# Designing a minibinder for a Leptospira leucine-rich repeat protein

The target is a leucine-rich repeat protein from Leptospira: MNFSATHIRFQKTTVFFLLIPFGFFPVQSQDYSYRTFKDLTEALQSAIEYSVEDVRILDLSQQNLTVLPKEIGRLKDLQYLNLSYNRLTLLPKEIGQLLNLQELGLQGNSFSPEERERIRKLLPNCEIDFE

The starting minibinder is: SKVDRKIAKLKAEFEEQEAIARELQAQGQEIPDHGLEAIEEVKKVLAEFAKTTDPDGKIILYNHGKANLIDLQNNVALVIRRMQ

Structure prediction before any mutation:
């Protein structure tokens, strides 16, 4: 990842820009806000590839998903994941890596009773909404 | 129903968070735009939920409201942390 001085500049200030790779710019690192992501590729790019945003909320509802990629497990900051109204029949085991997940929306999918129990075991502290 | 209990809980948590956000504004703090948008989205969800009888429609509304409530909570927490 490459930051140039032209992307990290203050005008009319005596405070030095500290140009640190991977976005350690002290002033800007404290002025962001949180938002809902609606695209897995964008979420992975923001949180992992570029490391520029925390991804806490991901809404993948109504996207005709038949598979949730295992890369979901890399979004360690997720607090809410909405997978409702897709065509999912199973989740990757990597869903269990989401230790901060508080609620998981799974309404309107096709999980067997066995898979529902497997998911509960993977996420024992998460509120899971199957119906 | 289950979703009716969940929306009632969401409403209560939202009212608490909106009150905190309004108090911060009264003290001269700025709430990030995403936090203000989240307030408006939850209000829209609650109003539309009251008019909705379709079970799937209720679930879609609840999930949208939940995402925005968490967005609001995170942005309120950010403002409070910056005051310290």
């Amino acid at each position: 990842m490459n930051f140039s001085a032209t992307h990290i500049r203050f005008q009319k200030t005596t405070v030095f820009f500290l140009l640190i790779p991977f976005g350690f710019f002290p002033v800007q690192s404290q002025d962001y806000s949180y938002r809902t992501f609606k695209d897995l590729t964008e979420a992975l790019q923001s949180a992992i590839e570029y490391s520029v945003e925390d991804v806490r909320i991901l809404d993948l509802s109504q996207q005709n998903l038949t598979v949730l990629p295992k890369e979901i497990g890399r979004l360690k900051d997720l607090q809410y994941l909405n997978l409702s109204y897709n065509r999912l029949t199973l989740l990757p085991k990597e869903i269990g890596q989401l230790l901060n997940l508080q609620e998981l929306g799974l309404q309107g999918n096709s999980f067997s009773p066995e898979e529902r129990e497997r998911i509960r075991k993977l996420l024992p502290n998460c509120e899971i909404d199957f119906e | 129903s289950k979703v009716d209990r969940k929306i009632a809980k969401l409403k209560a948590e939202f009212e608490e968070q909106e009150a905190i956000a309004r108090e911060l504004q009264a003290q001269g703090q700025e709430i990030p735009d995403h936090g203000l948008e989240a307030i408006e989205e939850v209000k829209k969800v609650l109003a539309e939920f009251a008019k909705t009888t379709d079970p799937d429609g209720k679930i879609i509304l609840y999930n949208h409201g939940k995402a925005n409530l968490i967005d609001l909570q995170n942005n309120v927490a950010l403002v409070i942390r910056r005051m310290q």

All structures and binding effects here are computed predictions, not experimental measurements.

## Helix 3 along the target's strands and loops

Q: Binder Y62, in helix 3, rests against target E103 and hydrogen bonds to it. What does Y62R do?

A: The modelled interaction gets stronger, and this mutant becomes the reference, the design on which further replacements are made and judged. R62 forms salt bridges with target E103 and D129, so a positive charge probably suits this acidic patch. Nearby, binder K2 gains a salt bridge to target D129, while binder K6 loses one to target E103.

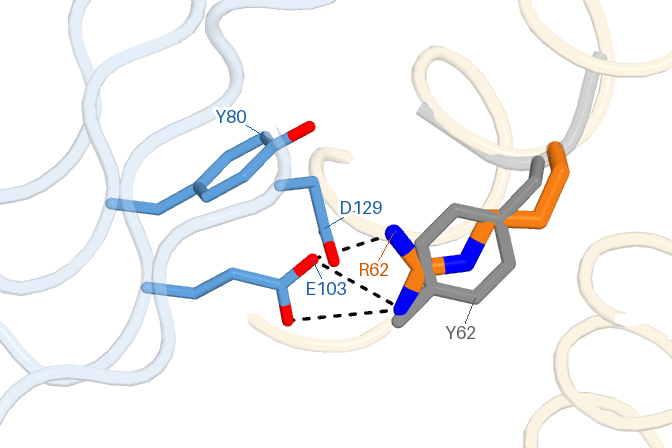
Y62R near target Y80, E103 and D129, with the old side chain gray, the new one orange and target residues blue. These views use one predicted model apiece and draw its polar contacts as dashes; the text goes by what most predictions agree on, which may be fewer bonds.

Q: Binder N75 lies against target Y34 and hydrogen bonds to its backbone. How does N75Y fare?

A: Predicted affinity is much lower, so N75 stays. Tyrosine keeps both contacts, but binder P32 loses touch with target S33, and binder H34 and D71 with target R35. The large ring may disturb the fit along this target loop.

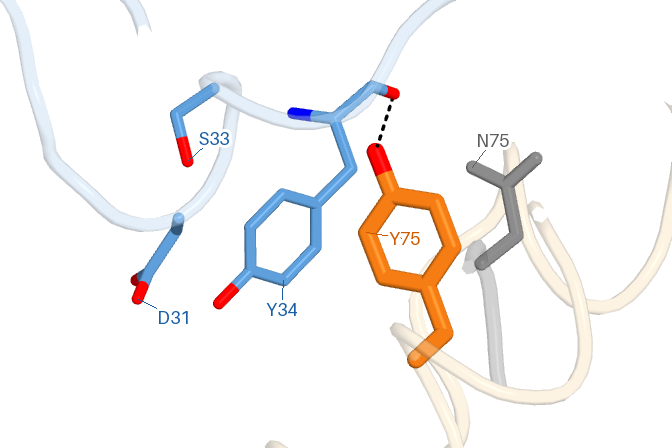
N75Y beside target D31, S33 and Y34.

Q: Binder D71 touches target R35 and I57 and hydrogen bonds to target T36, including its backbone. What follows from D71V?

A: This replacement is expected to enhance affinity, and Y62R/D71V becomes the reference. Valine gives up the hydrogen bonds but still meets target R35 and I57, and binder N63 gains a backbone hydrogen bond to target Y80. A nonpolar group is probably easier to bury beside isoleucine than a carboxylate, which must shed water.

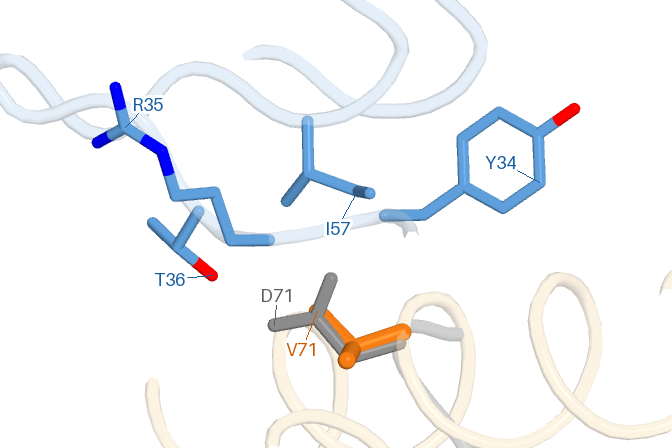
D71V among target Y34, R35, T36 and I57.

Q: Binder N75 still contacts target Y34 and bonds to its backbone. What happens with N75F?

A: The mutant is far inferior by the score and is set aside. Phenylalanine touches target D31 and Y34 without the backbone bond, and binder H34 loses contact with target Y34 and R35. Since tyrosine keeps that bond and also fares badly, bulk is the likelier shared problem.

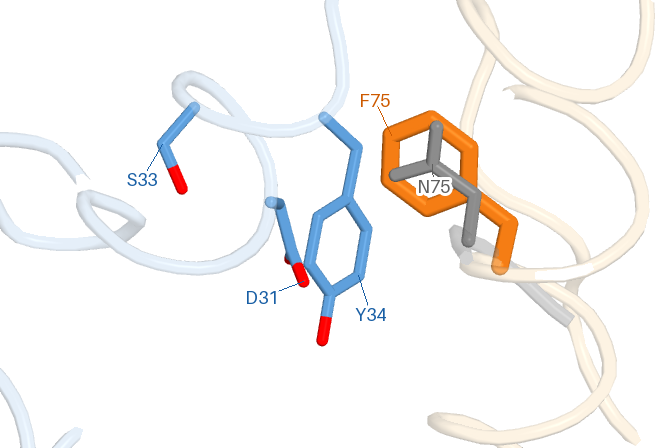
N75F with target D31, S33 and Y34.

Q: Binder R62 pairs its charge with target E103 and D129. How does R62L compare?

A: The modelled interaction gets weaker, and R62 is kept. Leucine finds no lasting contact with the target. Binder K66 picks up salt bridges to target E127 and D129, but these apparently cannot make up for those of the arginine.

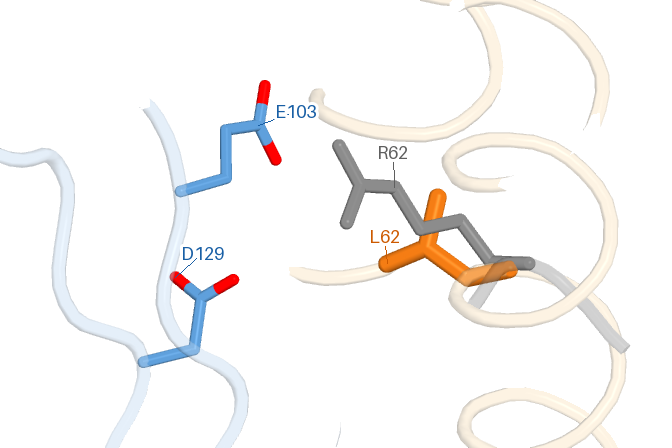
R62L near target E103 and D129.

Q: Binder N74 sits against target Y34 and hydrogen bonds to target R56 and Q79. What is the effect of N74H?

A: It is expected to reduce affinity sharply, so the reference stands. Histidine touches target Y34 and R56 and bonds to target Q79, but no longer to the arginine. Binder L78 and R81 also lose their contacts with target Y34, suggesting that the ring fits this polar site less well than the amide.

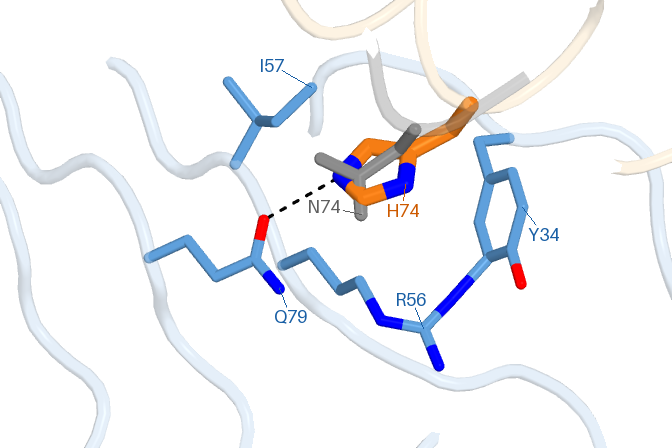
N74H amid target Y34, R56, I57 and Q79.

## Around target Y80, Y85 and Y34

Q: Binder A67, midway along helix 3, rests on target Y80. What does A67G do?

A: By the score it is far inferior, and A67 remains. The mutant cannot be placed reliably on the target, so its contacts are unknown. Glycine removes the methyl group and tends to destabilize helices, and either effect could matter.

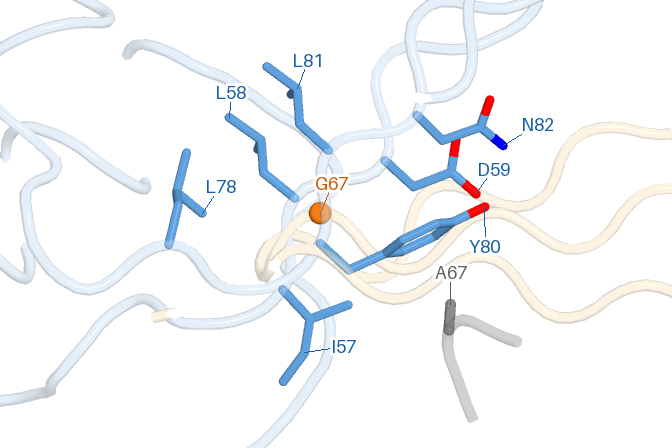
A67G laid onto the reference pose, near target I57, D59, Y80 and N82.

Q: Binder D56, early in helix 3, touches target Y85 and hydrogen bonds to it. How does D56L fare?

A: Predicted affinity is lower, and the replacement is dropped. Leucine still lies against target Y85 but cannot form the hydrogen bond, which is the likely cost.

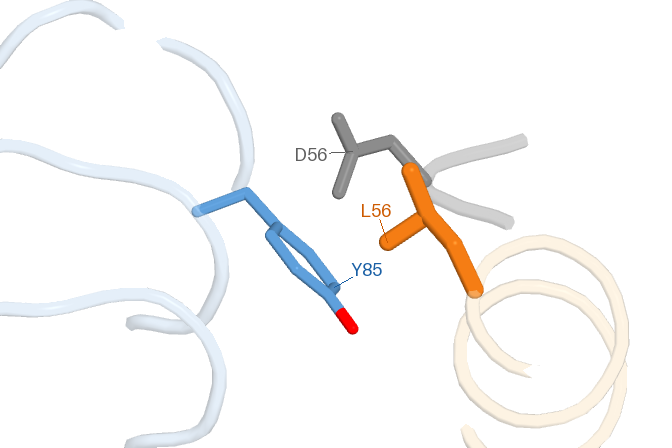
D56L beside target Y85.

Q: Binder H34, in helix 2, leans on target Y34 and R35. What comes of H34L?

A: The modelled interaction gets much weaker, so histidine stays. Leucine reaches only target R35. Binder V71 loses contact with that residue, and binder N75 loses its bond to the backbone of target Y34. Histidine may therefore help seat this target loop against helix 3.

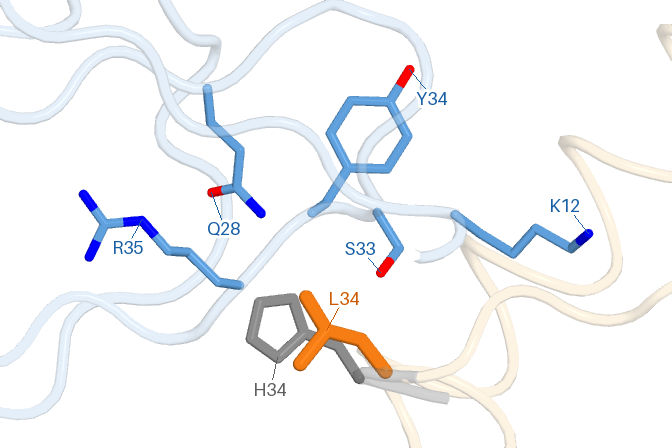
H34L near target S33, Y34 and R35.

## The acidic patch and the tyrosine contacts

Q: Binder R62 makes salt bridges with target E103 and D129. What is predicted for R62E?

A: Lower affinity is predicted, leaving the reference unchanged. Glutamate puts a negative charge close to target E103, probably exchanging attraction for repulsion. Of tyrosine, leucine, glutamate and arginine, the positively charged residue does best here.

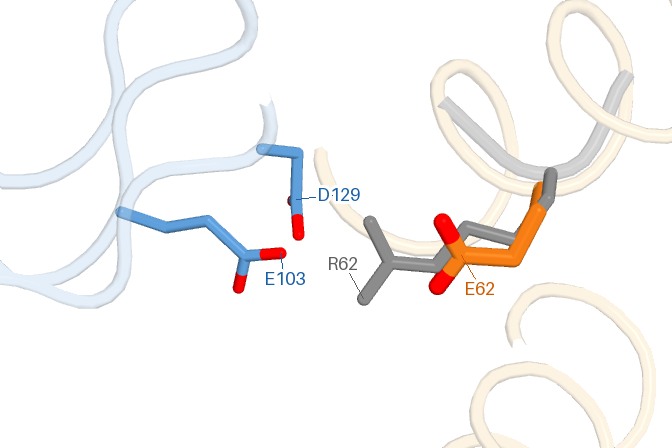
R62E next to target E103 and D129.

Q: Binder N75 meets target Y34 through close contact and a hydrogen bond to its backbone. How does N75M compare?

A: A large reduction in affinity is expected, and N75 is retained. Methionine touches target Y34 without the bond, and binder V71 loses contact with target R35. All three larger residues disturb neighbouring contacts, which suggests that the site needs a compact polar side chain.

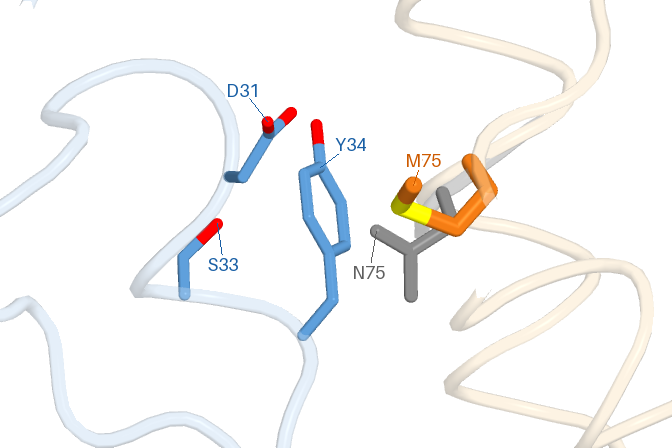
N75M alongside target D31, S33 and Y34.

Q: Binder I59 lies against target Y85 and Q107. What does I59L do?

A: This mutant is inferior by the score and is not carried forward. Leucine touches the same target residues, so the contacts do not explain the difference.

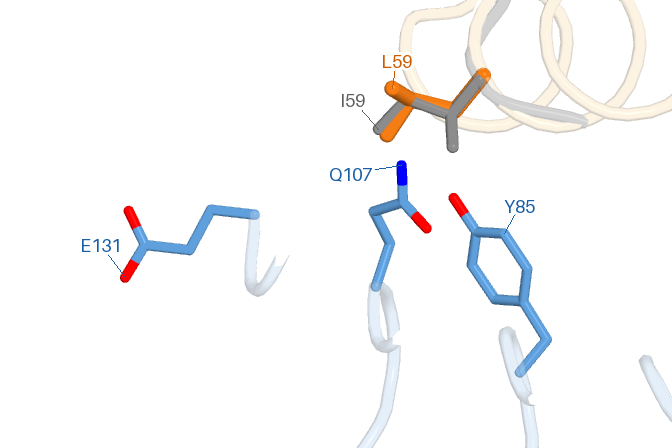
I59L with target Y85, Q107 and E131.

Q: Binder K6, in helix 1, forms salt bridges with target E127 and D129. What happens with K6I?

A: The modelled interaction gets weaker, so K6 stays. Isoleucine has no persistent target partner, and binder K2 also loses its salt bridge to target D129. Reduced attraction to the acidic patch is the probable cause.

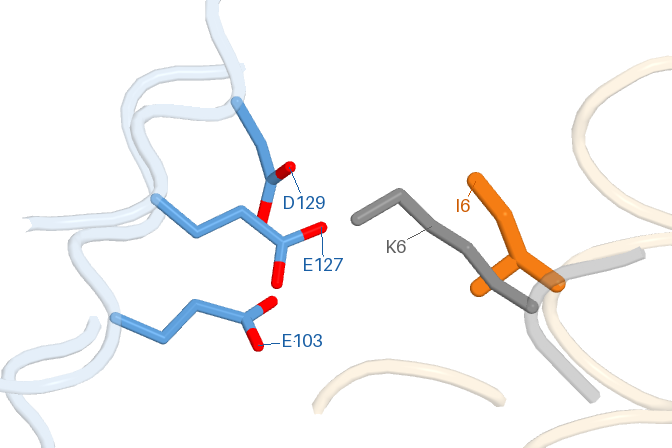
K6I near target E103, E127 and D129.

## Target Y80 and the neighbouring acidic strands

Q: The methyl group of binder A67 touches target Y80. How does A67V fare?

A: It is expected to reduce affinity, and alanine is kept. Valine reaches target T36, I57 and D59 as well as Y80, but hydrogen bonds from binder N63 to target Y80 and from binder R81 to target Y34 disappear. Valine may crowd a site where glycine offers too little.

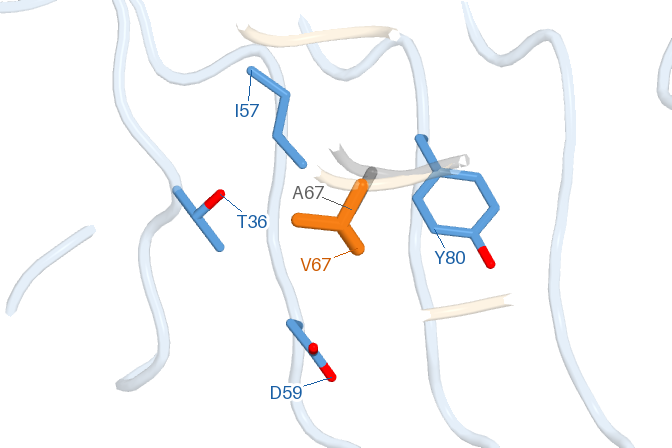
A67V among target T36, I57, D59 and Y80.

Q: Binder K66 runs along target Y80 and E103, forming a salt bridge with the latter. What follows from K66R?

A: Predicted affinity is about the same, and the reference keeps K66. Arginine preserves both the contact with target Y80 and the salt bridge, so either long, positive side chain seems to serve.

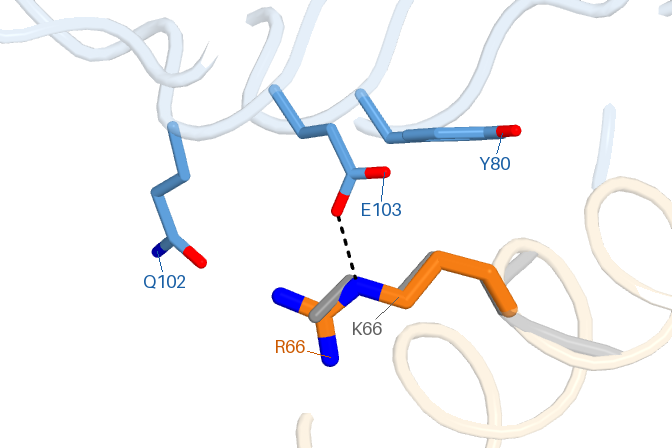
K66R beside target Y80, Q102 and E103.

Q: Binder K2, in helix 1, has a salt bridge to target D129. What is the effect of K2E?

A: The modelled interaction is essentially unchanged, and K2 remains. Glutamate makes no stable target contact. The lost salt bridge apparently contributes little, perhaps because it lies so near the end of the binder chain.

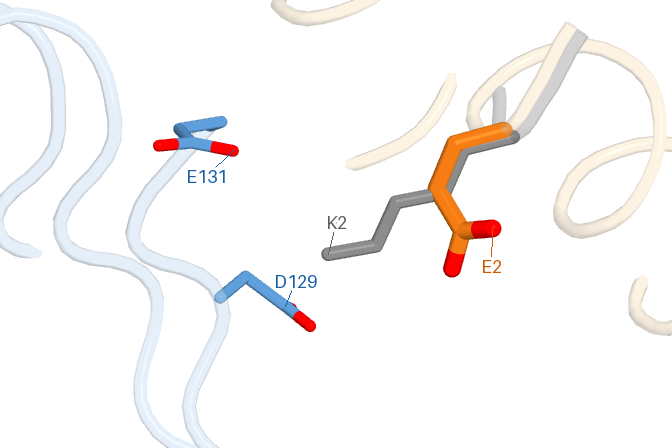
K2E near target D129 and E131.

## The whole interface

The best design overall is Y62R/D71V, with predicted affinity far higher than that of the starting minibinder: SKVDRKIAKLKAEFEEQEAIARELQAQGQEIPDHGLEAIEEVKKVLAEFAKTTDPDGKIILRNHGKANLIVLQNNVALVIRRMQ

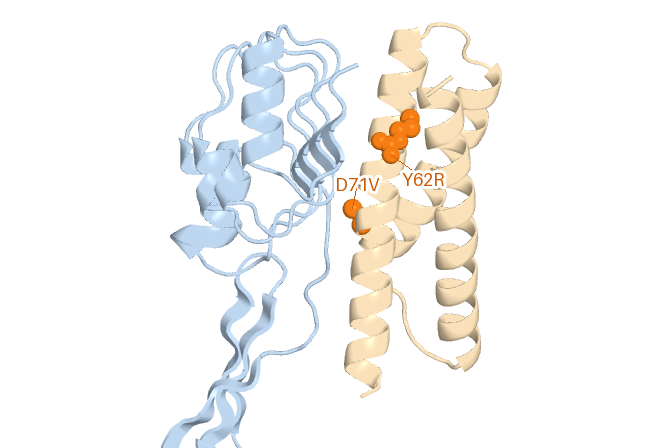
The final complex, with the target pale blue, the binder pale orange and the Y62R/D71V side chains as orange spheres.

The predictions favor a binder whose helix 3 carries most of the interface and which presents positive charge to target E103, E127 and D129. That means arginine at binder position 62, lysine at 6, and lysine or arginine at 66. The charge at binder position 2 matters little.

In the centre, against target I57 and Y80, they favor nonpolar side chains of modest size: alanine at binder position 67 and valine at 71. Binder I70 also lies here but is untested. At target Y85, the preferred partners are the hydrogen-bonding binder D56 and isoleucine at binder position 59. Around target Y34, they are binder H34 and the compact amides of binder N74 and N75.

The largest predicted losses come from bigger side chains at binder positions 74 and 75, leucine at 34 and glycine at 67. The predictions also argue against removing the positive charge at binder positions 6 or 62, against leucine at 56 or 59, and against valine at 67 despite its extra contacts.